# Substitutions in a minibinder against a head decoration protein

Our target was a head decoration protein from Pseudomonadota.

Target sequence: MSTQGYPLVPLSMKNEAQHRQALALTTNNAAQGKINVSSQVTLAAGATTTTVKDSRIGATTVISFCPLTADAAAALSGLYVSAQVKGQMTLTHANTASTDRTFAVTFIG

Starting binder: SMSYEELLALAKSEKERGIIRSFYQALENGMSEKEHRANVENFAKQEPKLADAARRLGKIILEAVKAQ

Modelled complex:
């Protein structure tokens, strides 16, 4: 789930001045890194795979992980994306009982 | 069927809340019933003190998701 909901700009608006303002806001946000690329993922306890559904995932999207908990940090070395298609990825990881292997995730591309 | 919030209310501890979150999320993301049952037993083997809770909650959560 994304942690930020920055507004999108429609392809056209009747009010051109409003449209330019919306474009400027989005451009300035992007320059400050305020973009809708982040989410959180918690690895499935008792399993070796975790399925993640997110519309920002494409077949070639670059996905990165930042552990948010100690259990996530311990799990990082065995974690990888084992399948990736539009809308969904499969993470493969160690089978542990931890319910707190939570990562910040970014989607680029 | 029971909502996610109603399921979370069944937890008697923060550890049980974690169990509910994990099992519910996996089923919502397409884990099959067979995989879920195996997952519950794998968890129970690794956490004997929570095994009975995991089996009880795992069954309730599965039934709630199936009813959706």
């Amino acid at each position: 789930m994304s942690t930020q909901g920055y507004p999108l700009v429609p392809l056209s608006m009747k009010n051109e001045a409003q449209h330019r303002q919306a474009l400027a806001l989005t451009t300035n946000n992007a320059a400050q890194g305020k973009i809708n690329v982040s989410s959180q993922v918690t690895l499935a306890a008792g399993a070796t795979t975790t399925t993640v559904k997110d519309s920002r995932i494409g077949a070639t999207t670059v996905i990165s992980f930042c552990p948010l908990t100690a259990d996530a940090a311990a799990a990082l070395s065995g974690l990888y994306v084992s399948a990736q298609v539009k809308g969904q990825m499969t993470l493969t990881h160690a089978n542990t009982a931890s319910t707190d292997r939570t990562f910040a995730v970014t989607f680029i591309g | 069927s029971m909502s996610y919030e109603e399921l979370l209310a069944l937890a008697k501890s923060e550890k049980e809340r974690g169990i509910i979150r994990s099992f519910y999320q996996a089923l919502e993301n397409g884990m099959s019933e067979k995989e879920h049952r195996a997952n519950v037993e794998n968890f129970a083997k690794q956490e004997p003190k929570l095994a009975d809770a995991a089996r009880r909650l795992g069954k309730i959560i599965l039934e709630a998701v199936k009813a959706q």

Every structure here, and every gain, loss or tie in binding, was computed rather than measured.

## Met31Ile + Glu47Ser

Engineered into the starting binder, Met31Ile + Glu47Ser greatly tightened predicted binding. Both substitutions sat in binder loops. Met31 had grazed the target's Ala47, while isoleucine made no lasting contact. Glu47 had rested against the target's Ala97, which serine only brushed. These thinner contacts did not explain the gain. This mutant became our reference, the design to build on and compare against.

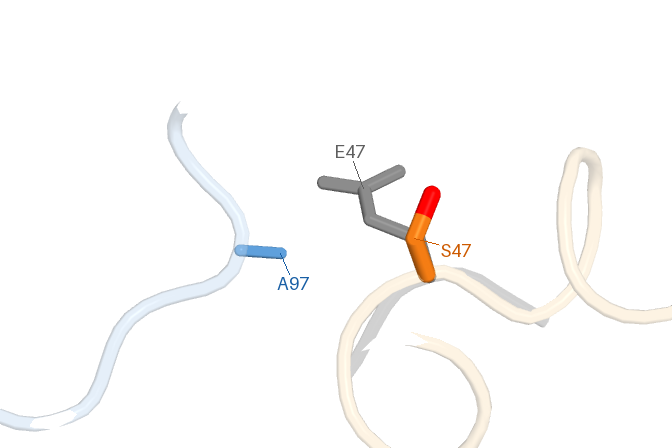
Glu47Ser near the target's Ala97, with the old side chain gray, the new one orange and target residues blue. Here and below, any dashes link polar atoms that lie close in one sampled model; some don't hold up in repeat predictions, and the text doesn't count them.

## Asn29Tyr + Ser47Val

Asn29Tyr + Ser47Val brought a large loss of predicted affinity. Asn29, in the binder's second helix, had lain against the target's strand residue Thr51 and hydrogen-bonded to its backbone. The mutant had no reliable placement on the target. A bulky ring may have spoiled that bond, but we could not separate its effect from the valine's.

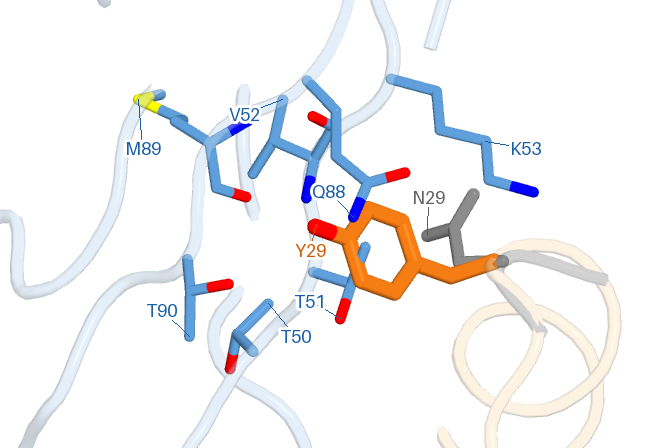
Asn29Tyr, overlaid on the earlier pose, near target residues Thr50 through Lys53.

## Ala38Thr

When Ala38Thr was modeled, the complex was essentially unaffected. In the binder's third helix, alanine and threonine alike only skimmed the target's Gly46, suggesting a peripheral position with room to spare. We kept the reference.

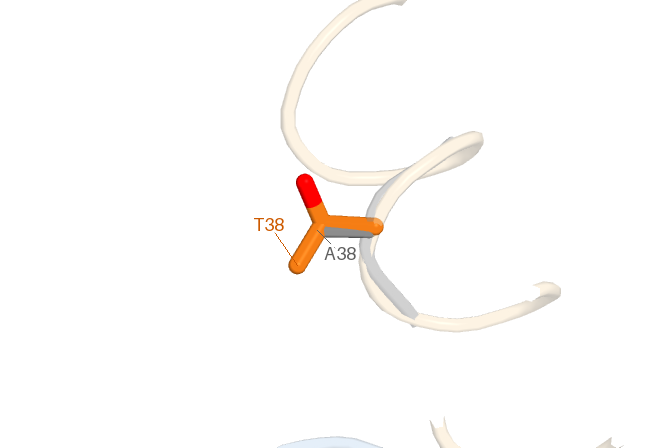
Ala38Thr, with no target residue close enough to be drawn.

## Asn39Asp

Asn39Asp seemed to diminish predicted affinity sharply. Asn39, on the third helix, had nestled against the target's Gly46 and Ala47, and with aspartate no dependable pose emerged. The shapes are nearly identical, so the likely trouble was a negative charge against an uncharged loop.

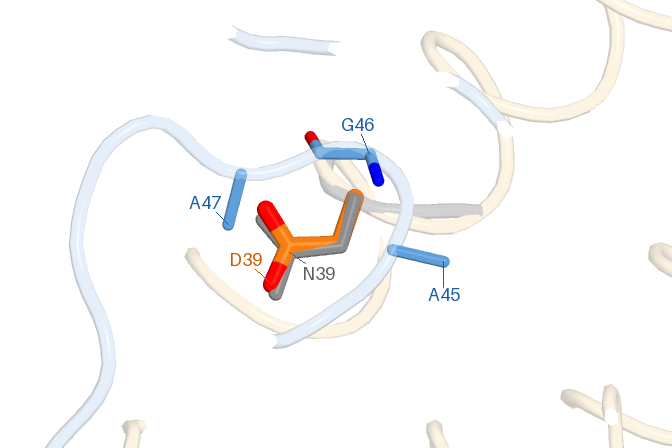
Asn39Asp, overlaid on the earlier pose, beside the target's Ala45, Gly46 and Ala47.

## Gln46Lys

The Gln46Lys mutant was predicted to be a far worse binder than the reference. From the third helix, Gln46 had hydrogen-bonded to the target's Asn95 and the backbone of Ala97, while leaning on Thr96. With lysine, the binding mode became uncertain. An amide both donates and accepts hydrogen bonds, whereas lysine only donates, which may have mattered here.

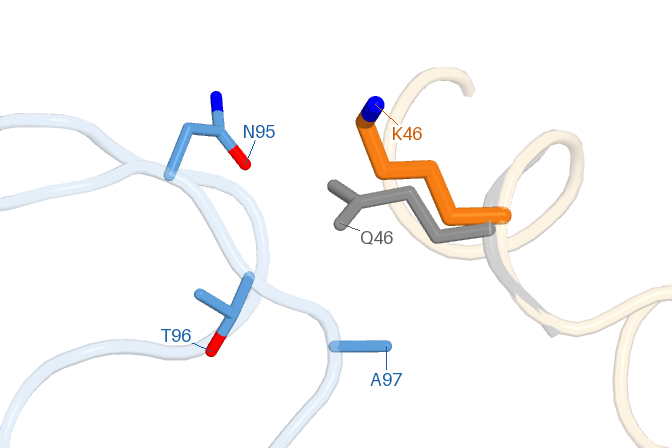
Gln46Lys, overlaid on the earlier pose, beside the target's Asn95, Thr96 and Ala97.

## Asn42Gln + Ser47Arg

For Asn42Gln + Ser47Arg, we expected much weaker binding than the reference's. Asn42, also on the third helix, had sat against the target's Gly46 and hydrogen-bonded to its backbone. This mutant found no convincing pose. The longer glutamine might have overshot that backbone, or arginine might have been unwelcome near the target's Ala97.

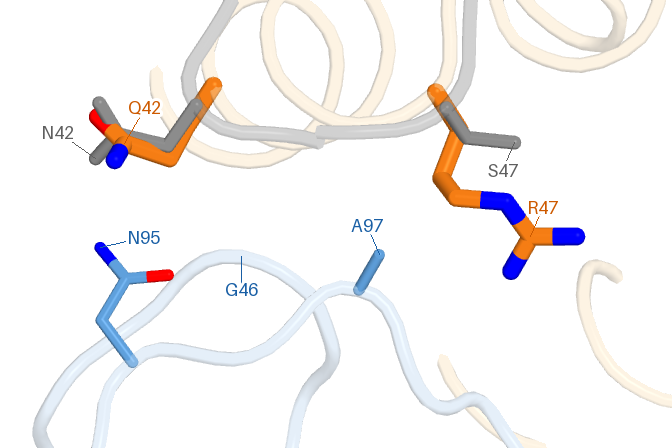
Asn42Gln + Ser47Arg with the target's Gly46, Asn95 and Ala97.

## Ser47Glu

Introduced into the reference, Ser47Glu tightened predicted binding. Serine had hardly reached the target's Ala97, and the restored glutamate lay against it again, presumably using its longer carbon stem. This became the reference.

Notice that it differed from the starting binder only by Met31Ile. That placed the earlier gain with the isoleucine, although target contacts offered no reason for it.

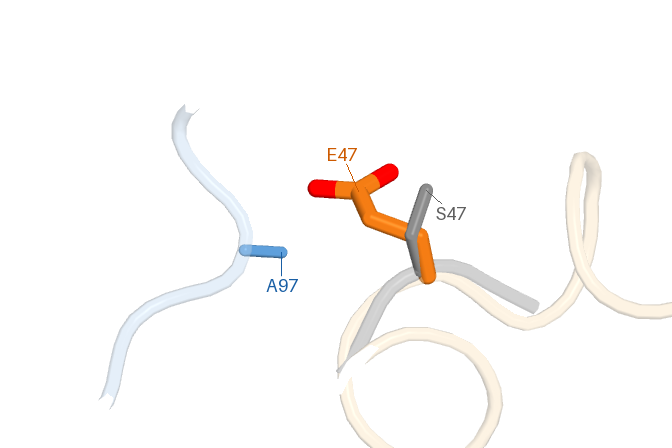
Ser47Glu beside the target's Ala97.

## Gly18His

Gly18His produced a steep drop in predicted affinity. Gly18, in the binder's second helix, had just grazed the target's Thr99, and the histidine mutant could not be placed with confidence. Glycine's lack of a side chain probably allowed a close approach that a ring obstructed.

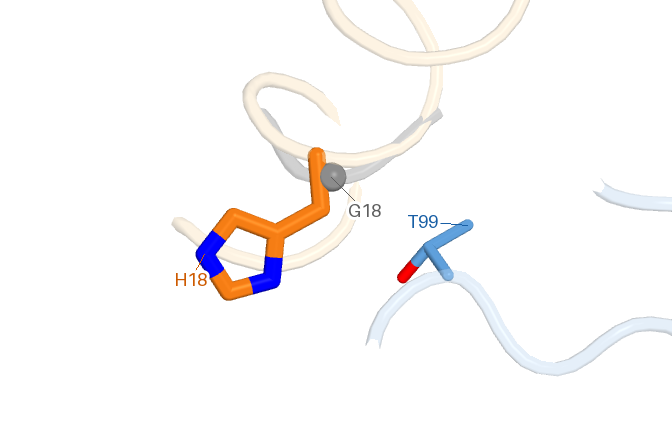
Gly18His near the target's Thr99.

## Ser22Asn

When we modeled Ser22Asn, the complex was stabilized. On the second helix, serine had hydrogen-bonded to the backbone of the target's Ala45 and touched Thr99. Asparagine kept those interactions, added a hydrogen bond to the backbone of Leu43, and settled against Ala44 and Ala45. Its amide apparently had the reach to engage more of this loop. We carried it forward as the reference.

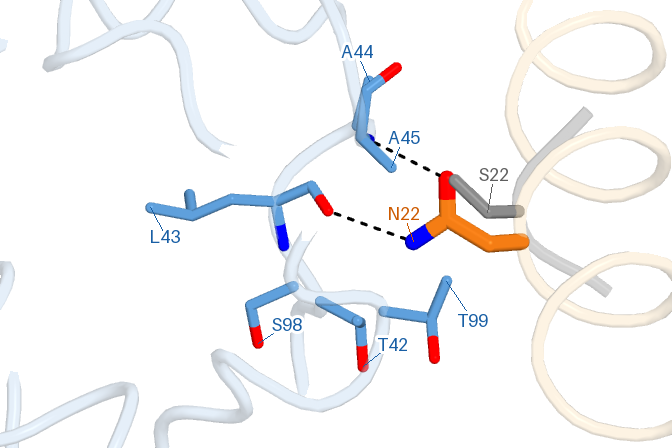
Ser22Asn among target residues including Leu43, Ala44, Ala45 and Thr99.

## Gln46Ser

Gln46Ser appeared to cut predicted affinity severely. The binder's glutamine had hydrogen-bonded to the target's Asn95 and the Ala97 backbone, and fitted against Thr96 and Ala97. Serine retained only a glancing touch on Ala97. It was polar, but presumably too short to bridge the gap.

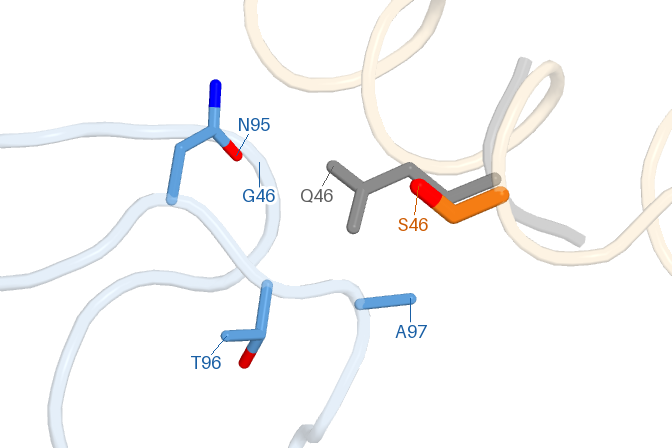
Gln46Ser facing the target's Gly46, Asn95, Thr96 and Ala97.

## Gln25Gly

The Gln25Gly mutant was a much poorer predicted binder than the reference. Gln25 had only brushed the target's Thr42, and glycine made no steady contact. But the binder's Asn29, one turn along the second helix, also lost its hydrogen bond to the target's Thr51 backbone. Glycine may have loosened the helix that positioned it.

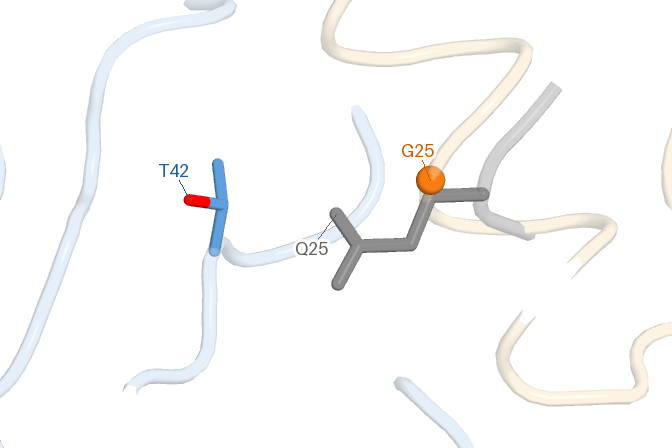
Gln25Gly near the target's Thr42.

## Phe43Asn

With Phe43Asn, we expected binding to be far weaker than the reference's. The phenylalanine ring, on the binder's third helix, had pressed against the target's Ala97. Asparagine left no trustworthy pose, plausibly because a small polar group could not replace that hydrophobic surface.

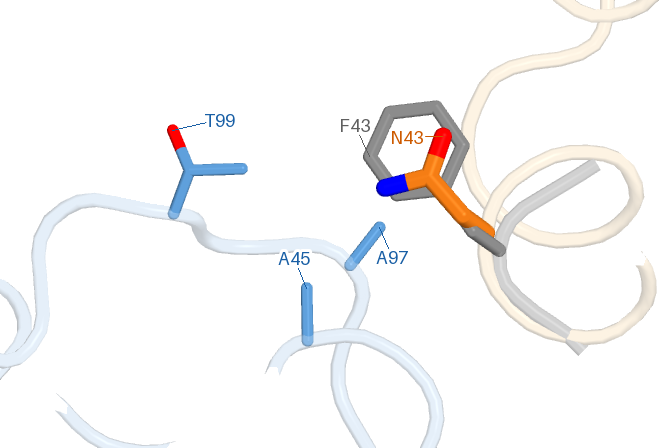
Phe43Asn, overlaid on the earlier pose, near the target's Ala45, Ala97 and Thr99.

## Gln25Asn + Gln46Tyr

Built into the reference, Gln25Asn + Gln46Tyr greatly loosened predicted binding. The mutant had no well-defined position on the target. It had changed both the light contact with the target's Thr42 and the amide bonded to Asn95 and Ala97. We could suspect the tyrosine, given the other results at binder position 46, but this pair did not isolate it.

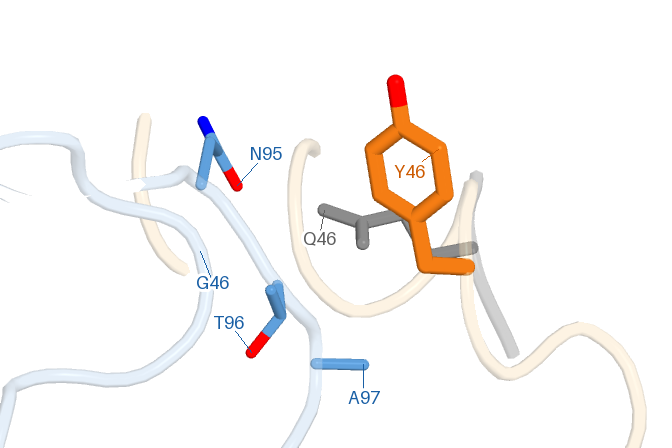
Gln46Tyr, overlaid on the earlier pose, near the target's Gly46, Asn95, Thr96 and Ala97.

## Phe43Trp

Phe43Trp led to a large fall in predicted affinity. Yet tryptophan kept the binder's contact with the target's Ala97, added a hydrogen bond to its backbone, and reached Ala45. The contacts did not account for the loss. Together with the asparagine result, it suggested a site closely matched to phenylalanine.

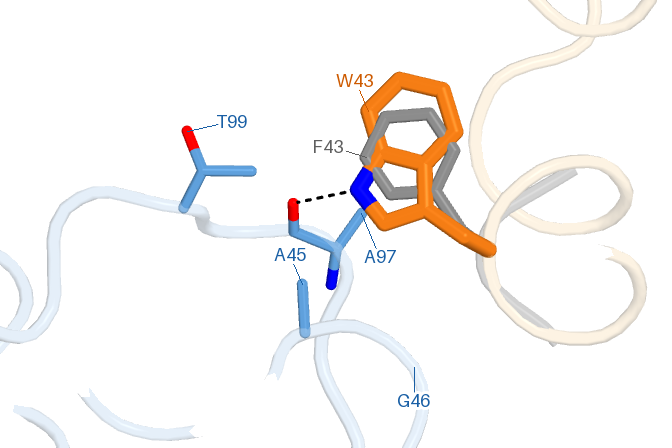
Phe43Trp beside the target's Ala45, Gly46, Ala97 and Thr99.

## Gly30Asp

When Gly30Asp was modeled, the complex was strongly destabilized. Gly30, in a binder loop, had scarcely met the target's Lys53. Aspartate lay against that lysine and formed a salt bridge, and the binder's Asn29 gained a hydrogen bond to the Lys53 backbone. Again, the contacts pointed the other way. Perhaps the loop needed a backbone shape that glycine adopts most easily.

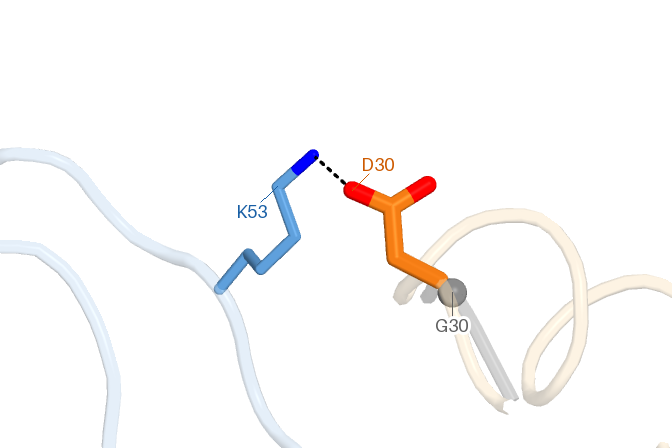
Gly30Asp beside the target's Lys53.

## Asn22His

Asn22His seemed to reduce predicted affinity drastically. The binder's asparagine had hydrogen-bonded to the backbone of the target's Leu43 and Ala45, and histidine yielded no credible pose. Since serine and asparagine had both fitted here, the ring was probably too bulky or held its nitrogens at unsuitable angles.

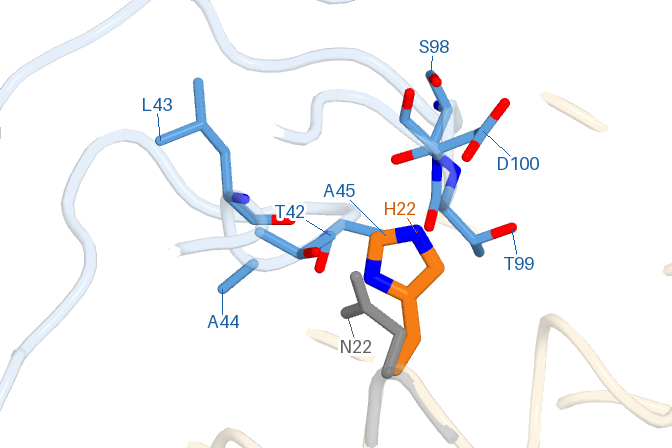
Asn22His, overlaid on the earlier pose, near target residues including Leu43, Ala45 and Thr99.

## Gln46Asn

Against this target, Gln46Asn was predicted to bind far worse than the reference, and its pose was unresolved. The amide remained, but on a stem one carbon shorter. Reaching the target's Asn95 and Ala97 apparently required glutamine's length as well as its chemistry.

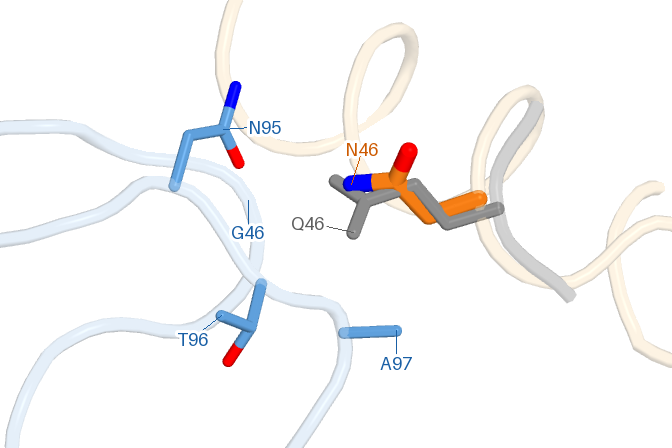
Gln46Asn near the target's Gly46, Asn95, Thr96 and Ala97.

## What this target wanted from a binder

The best design overall was Ser22Asn + Met31Ile, with a confidently modeled interface and much stronger predicted binding than the starting binder.

Final binder: SMSYEELLALAKSEKERGIIRNFYQALENGISEKEHRANVENFAKQEPKLADAARRLGKIILEAVKAQ

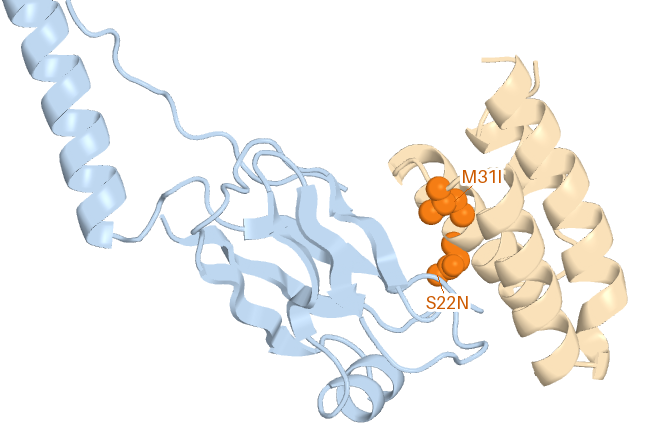
The whole final complex, with the target pale blue, the binder pale orange and the side chains that differ from the start as orange spheres.

The predictions favored neutral amides of the right length, mostly meeting the target's backbone. On the binder's second helix, Asn22 engaged the target's Leu43 and Ala45, and Asn29 engaged Thr51. On the third, Asn39 covered the target's Gly46 and Ala47, Asn42 bonded to Gly46, and Gln46 reached Asn95 and Ala97. Binder positions 29 and 42 were changed only in paired substitutions, so their preferences were less certain.

Against the target's Ala97, the predictions favored phenylalanine at binder position 43 and glutamate at 47. They also preferred isoleucine at 31, glycine at 18 and 30, and glutamine at 25, while position 38 tolerated threonine.

They argued against histidine at binder positions 18 and 22, aspartate at 30 and 39, glycine at 25, and every tested replacement for Phe43 or Gln46. Extra contacts alone, even a salt bridge, did not guarantee better predicted binding.